Mutations in a nanobody designed against a dodecin domain protein

The target was a dodecin domain-containing protein from Mesorhizobium.

Target sequence: MNIKTTNGRTVEDLVMEVIEAAPYGGIVSVKATIAAVREDGPHWEVTDCDLIEFIVEAAPAFGRAVAFDQRE

Starting nanobody, numbered sequentially rather than by an antibody scheme: QLQLVESGGGLVQPGGSLRLSCAASGFTFSDYLMAWVRQPHGKGLEYIAVILRKGNHKYYSDSVKGRFTISRDNAKNTLYLQMNSLKPEDTAMYYCARLSFDGGSLIDYKGQGTQVTVSS

Backbone model:
Amino acid sequence: MNIKTTNGRTVEDLVMEVIEAAPYGGIVSVKATIAAVREDGPHWEVTDCDLIEFIVEAAPAFGRAVAFDQRE
Amino acid sequence: QLQLVESGGGLVQPGGSLRLSCAASGFTFSDYLMAWVRQPHGKGLEYIAVILRKGNHKYYSDSVKGRFTISRDNAKNTLYLQMNSLKPEDTAMYYCARLSFDGGSLIDYKGQGTQVTVSS
């Protein structure tokens, strides 16, 4: 999933920014990450399922765990 | 008409096994991540297993890891949950869920559920 805007930034770059904002060994919320991408703009031509699949593969690869709901 | 229909629940003794099925219709099943979620009586929903569109990756809650297996058959539009080594704590209504972000929830459709009761 590599969709570029006119400034050369990809949605994958944005998702990686969100993942890397969590501390190493921390938890990345799938819901919050999707919200951050959609808040960046509705122009991203990716489905929610594309985003979810990218997040759940990328976060563990960079040392973060994945959460599907907001647990306390 | 979008439908998710769960089946395979029932009464089982501790240590027993059940296989749940979810028949999907009214949408392109292979385009969506799917999940099993459960709701014990008087409590909130718990995600127990999630499966990617191709079935190549699966995620489990700590409470069910090693005992439950999620799978899907995209040719039959069916989601499965194999539940082994069942415990009384697994007693709950089990729901098949389609995942998509709707602005407030990651679940955009949930079936009516199938009851699983684990009791002596």

All structures and binding effects described here were computed, not measured, and only experiments could confirm them.

(1) The first mutation, F101Y, lay in the nanobody's third binding loop, CDR3. F101 rested against target helix residues K31, I34, A35 and D48, and formed a backbone hydrogen bond with D48. The mutant ranked better and became the running best. Y101 kept these interactions except for the packing against D48. Its hydroxyl may have suited a partly charged surface, but no new contact explained the gain.

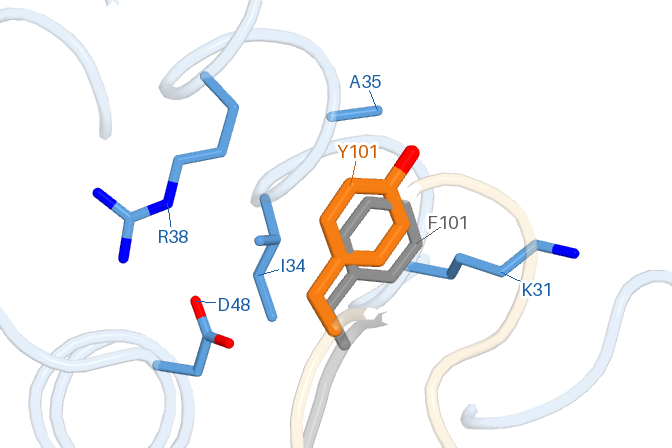
F101Y near target K31, I34, A35, R38 and D48, with the old side chain gray, the new one orange and target residues blue. Dashes in these pictures mark polar contacts in a single prediction; the discussion ignores those that don't recur across predictions.

(2) R53H/L99Y altered CDR2 and CDR3 together. R53 formed salt bridges with target D50 and E53, lay against C49 and E53, and made a backbone hydrogen bond with E53; L99 only grazed target C49 and I52. This mutant was predicted to bind far worse than the running best, and it could not be placed reliably on the target. Mostly uncharged histidine would be a poor partner for the two acids, although the bulkier Y99 might also have been responsible.

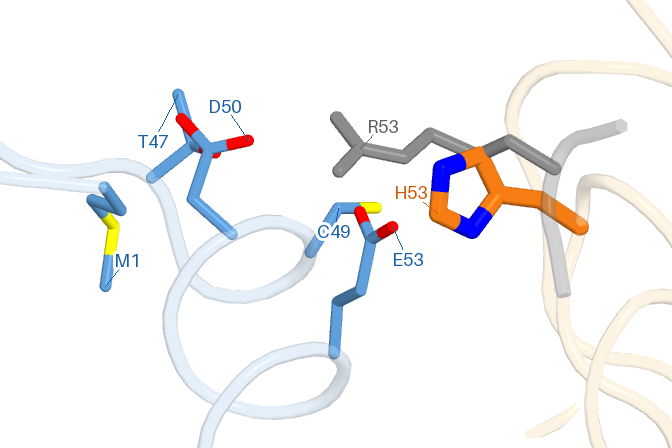
R53H beside target T47, C49, D50 and E53.

(3) L106D put an acid in place of a CDR3 leucine that touched target V30, I52 and F68. The mutation was predicted to be highly damaging. No dependable structure of the complex emerged, but the likely cost was stripping water from a carboxylate to set it against three nonpolar side chains.

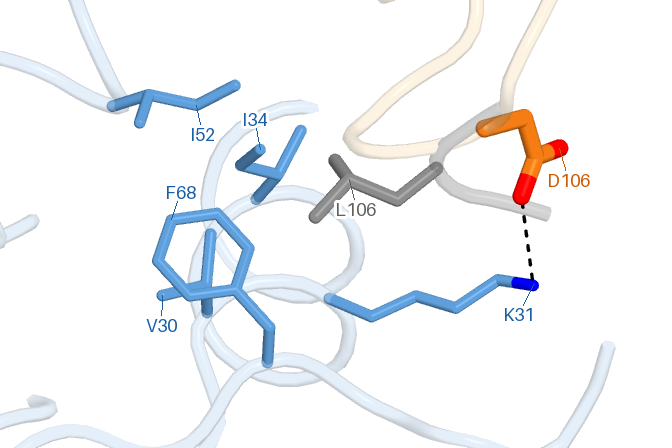
L106D among target V30, K31, I34, I52 and F68.

(4) Y59L changed the strand leading out of CDR2, where Y59 contacted target V56 and F68 and hydrogen-bonded to the V56 backbone. The mutant ranked far worse. Its binding geometry was uncertain, though leucine has neither a hydroxyl for that bond nor a broad aromatic face, and either loss could have mattered.

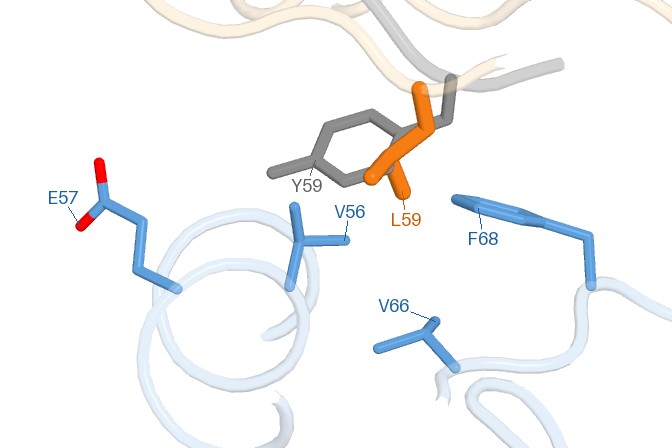
Y59L with target V56, E57, V66 and F68.

(5) V50L enlarged a residue at the base of CDR2 that met F68 in a target loop. It was predicted to impair binding severely, and the new contacts could not be assigned. Since both side chains are hydrophobic, shape was the probable cause: the longer leucine may not have fitted where valine did.

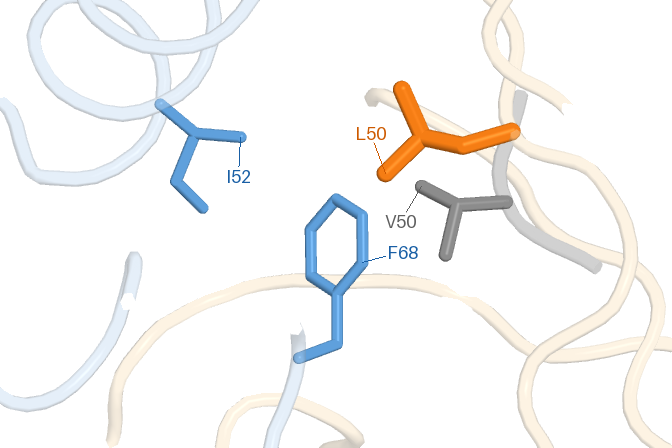
V50L next to target I52 and F68.

(6) Y32F/L33R changed neighbors in CDR1. Y32 touched target C49, while L33 sat against C49, I52 and E53 on a target helix. The pair was predicted to diminish binding greatly and gave no trustworthy arrangement of the two proteins. A long, charged arginine may have crowded this site despite the nearby acid, but its effect was not separated from that of losing the Y32 hydroxyl.

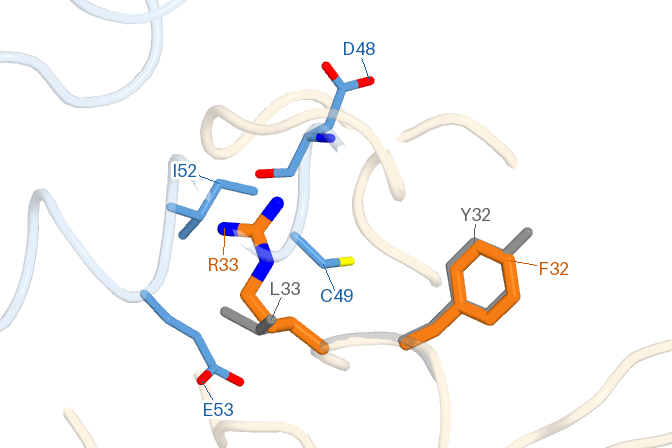
Y32F/L33R laid onto the earlier design's pose, with target D48, C49, I52 and E53.

(7) R53G removed the side chain that bridged target D50 and E53 and leaned on C49. The mutant ranked far worse, with its position on the target unresolved. This single mutation showed that position 53 mattered independently of position 99, probably through charge pairing and packing, although glycine could also have loosened CDR2.

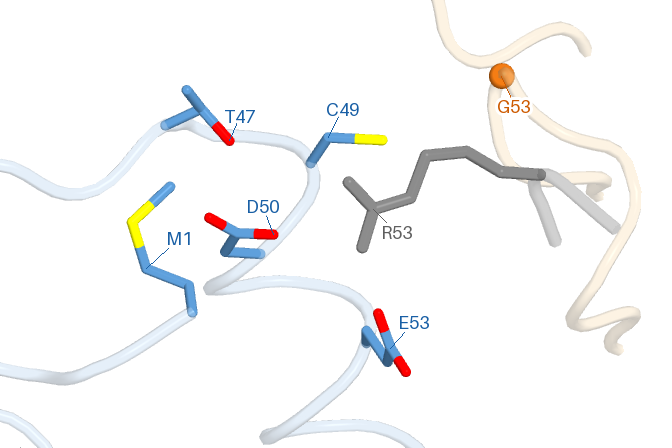
R53G near target T47, C49, D50 and E53.

(8) Y32P replaced the CDR1 ring that contacted target C49. The change was predicted to be very damaging, and no reliable complex was obtained. Proline lacks both the aromatic surface and a backbone NH, and it restricts the chain, so it may have distorted the loop as well as giving up a contact.

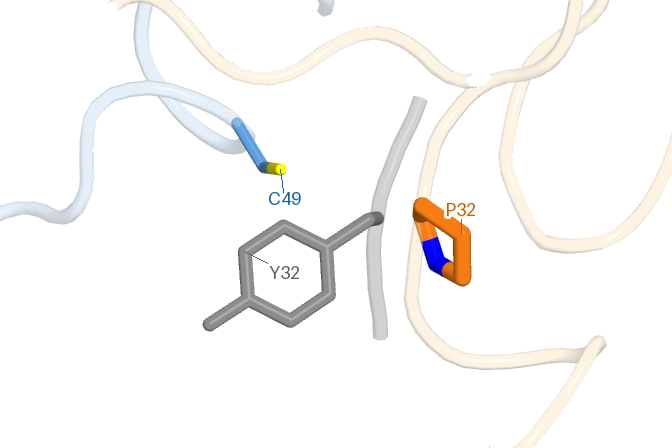
Y32P beside target C49.

(9) L33I/L99D altered two leucines facing one target helix: L33 met C49, I52 and E53, and L99 lightly brushed C49 and I52. The mutant was predicted to bind far worse, and its contacts remained undetermined. An acid near the nonpolar target I52 was a plausible cause, but the pairing left the effect of isoleucine alone unknown.

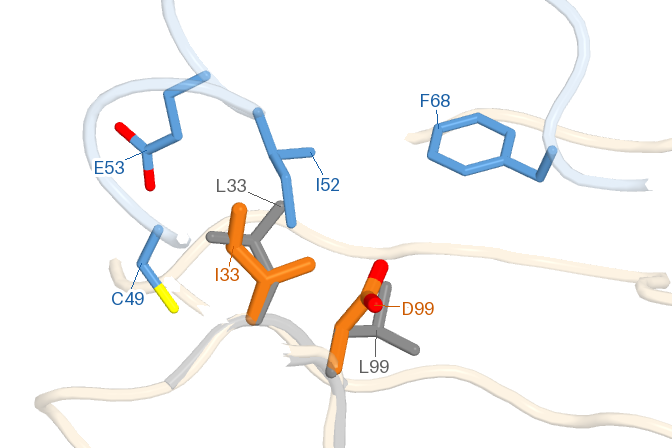
L33I/L99D superimposed on the earlier design's pose, with target C49, I52, E53 and F68.

(10) L52R introduced a positive charge in CDR2, where the leucine lay against target E53. It ranked far worse than the running best and had no well-defined binding mode. Proximity to an acid does not guarantee a salt bridge, and the site may instead have favored a compact nonpolar group against the glutamate's carbon chain.

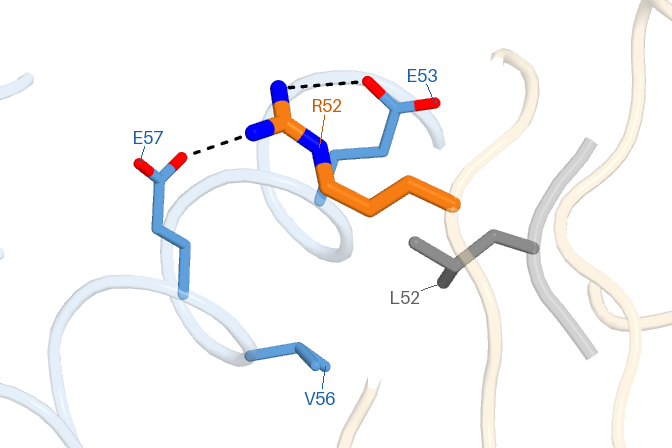
L52R with target E53, V56 and E57.

(11) S100H exchanged a small CDR3 residue that hydrogen-bonded to target D48. The mutation was predicted to diminish binding. The histidine's contacts could not be established, but its larger ring may have been unable to reproduce serine's short-range bond to the carboxylate.

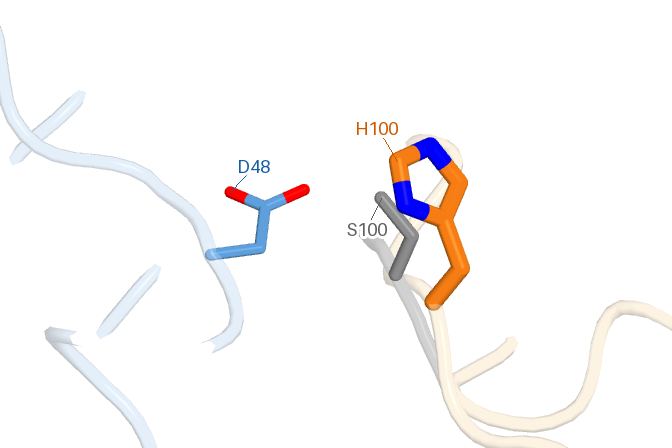
S100H next to target D48.

(12) D31N neutralized a CDR1 residue that made only glancing contact with target C49. The mutant ranked worse. N31 made the same marginal contact, so the interface offered no clear explanation.

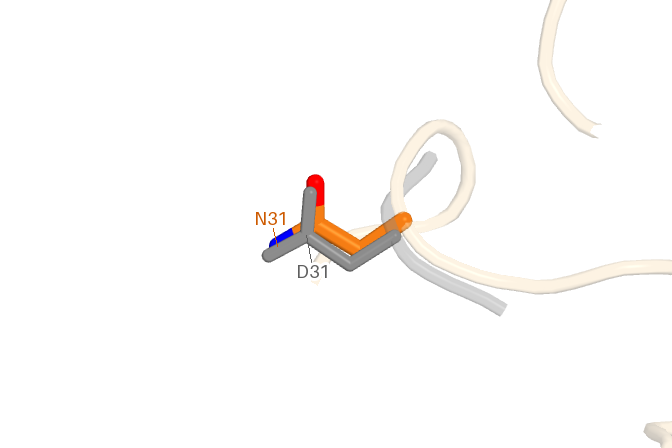
D31N, with no target residue close enough to be drawn.

(13) R53K substituted another base for the arginine that paired with target D50 and E53 and touched C49. It was predicted to impair binding strongly, leaving no credible model of the complex. Positive charge alone therefore seemed insufficient. Arginine's flat guanidinium group can donate hydrogen bonds in several directions and probably spanned the two acids better than lysine's amine could.

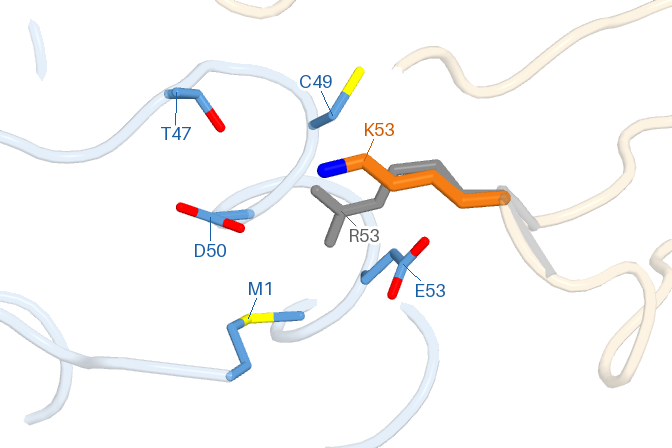
R53K laid onto the earlier design's pose, near target T47, C49, D50 and E53.

(14) Y101K replaced the CDR3 tyrosine that covered target K31, I34 and A35 and made a backbone hydrogen bond with D48. The mutant was predicted to bind worse, and its placement was uncertain. Phenylalanine and tyrosine both offered a broad ring to this helix, whereas lysine probably covered less surface and may have been repelled by target K31 and R38.

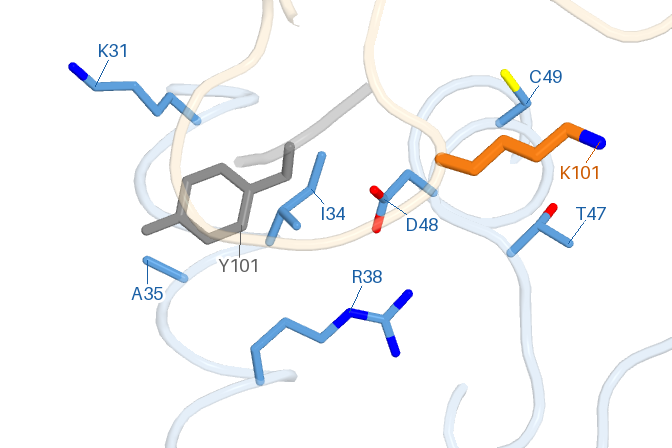
Y101K superimposed on the earlier design's pose, near target K31, I34, A35, R38 and D48.

(15) L33V shortened the CDR1 side chain resting on target C49, I52 and E53. It was predicted to boost binding greatly and joined F101Y in the running best. V33 retained the same partners, while nanobody L52 gained contact with target V56, and nanobody L99 settled against target I52 and F68. The smaller residue apparently let its neighbors fit more closely against the target.

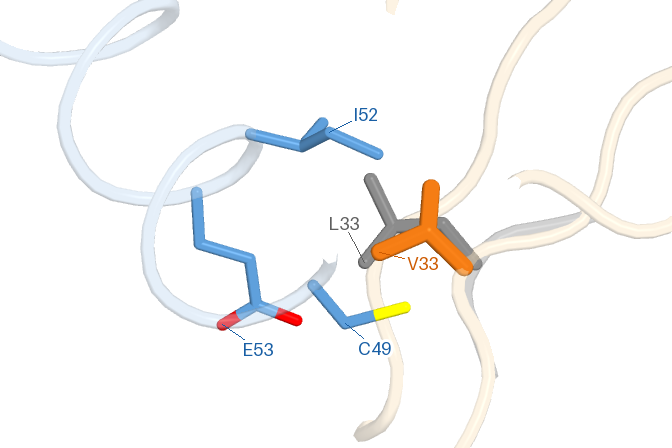
L33V beside target C49, I52 and E53.

(16) G104R added a long basic side chain to a CDR3 position that formed a backbone hydrogen bond with target K31. The mutant ranked far worse than the new running best. The nanobody shifted, and R104 only skimmed K31, without the hydrogen bond. Nanobody R53 also lost its packing against target C49, as did L99 against target I52 and F68. Repulsion between the arginine and K31 may have driven the displacement.

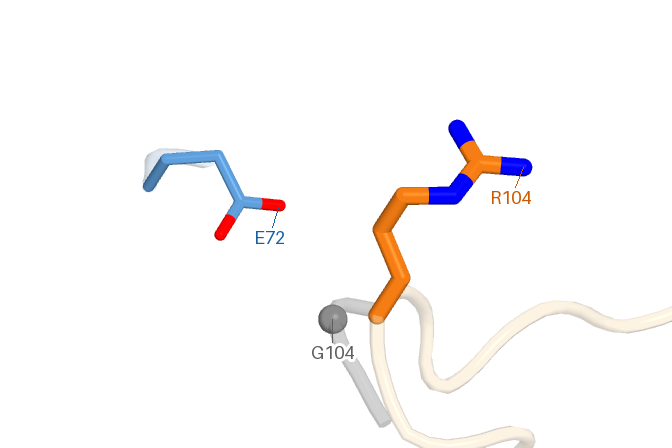
G104R with target E72.

(17) H57R/G104E changed a CDR2 histidine that scarcely reached target E57, along with the glycine hydrogen-bonded to target K31. The pair was predicted to improve binding, and both mutations entered the running best. R57 formed a salt bridge with E57 and E104 preserved the backbone bond to K31, although nanobody L106 lost contact with target F68. The new salt bridge was a plausible source of the gain, and an acid may have suited the vicinity of K31, but neither mutation was tested alone.

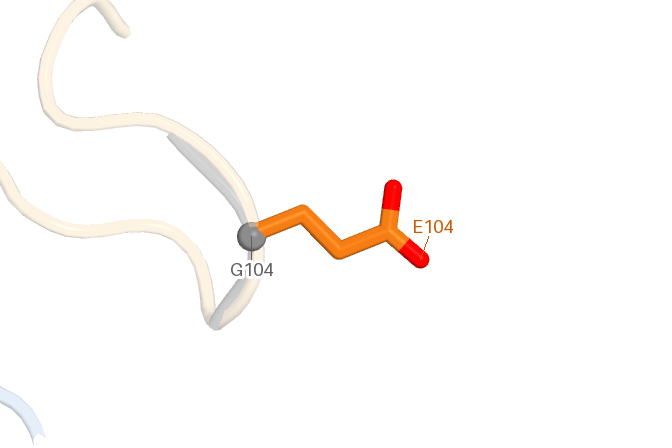
G104E, with no target residue near enough to be shown.

(18) V33Y placed a large ring where valine contacted target C49, I52 and E53. The mutation was predicted to be severely damaging and was not kept. No convincing bound structure resulted, but crowding against the helix would agree with the earlier benefit of shortening leucine to valine.

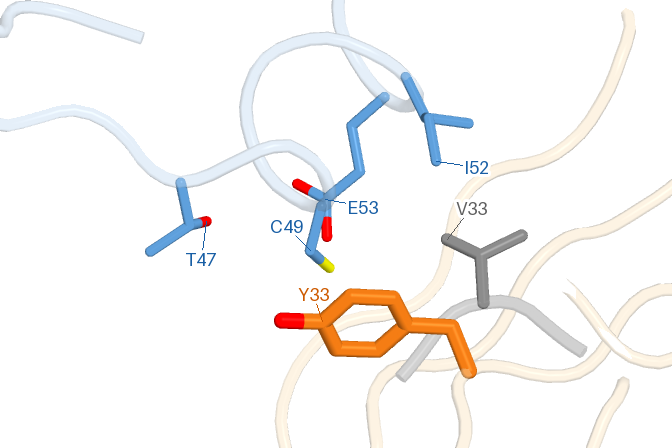
V33Y among target T47, C49, I52 and E53.

The best design overall was mutant 17, which carried L33V/H57R/F101Y/G104E. It ranked far better than the starting nanobody, and its interface was predicted with confidence.

Final sequence: QLQLVESGGGLVQPGGSLRLSCAASGFTFSDYVMAWVRQPHGKGLEYIAVILRKGNRKYYSDSVKGRFTISRDNAKNTLYLQMNSLKPEDTAMYYCARLSYDGESLIDYKGQGTQVTVSS

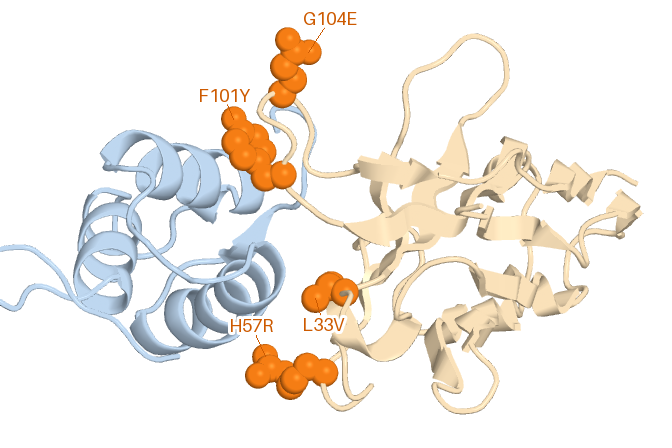
The final complex, with the target pale blue, the nanobody pale orange and the side chains that differ from the start as orange spheres.

The predictions favored a binder that matched the target helix from D48 to E57 in both shape and charge. On the nanobody, this meant arginine at 53 for target D50 and E53, serine at 100 for target D48, a small hydrophobic valine at 33, and leucines at 52 and 99, with Y32 against target C49. Arginine at 57, facing target E57, was favored in combination with glutamate at 104. The target's K31, I34 and A35 preferred an aromatic residue at 101, tyrosine above phenylalanine. Nanobody Y47, V50 and Y59 surrounded target F68, and L106 covered target V30 and I52.

The predictions disfavored bulk at nanobody positions 33, 50 and 100, arginine at 52 or 104, aspartate at 106, proline at 32, asparagine at 31, and loss of the ring at 59 or 101. They also disfavored every replacement tried for R53, even lysine.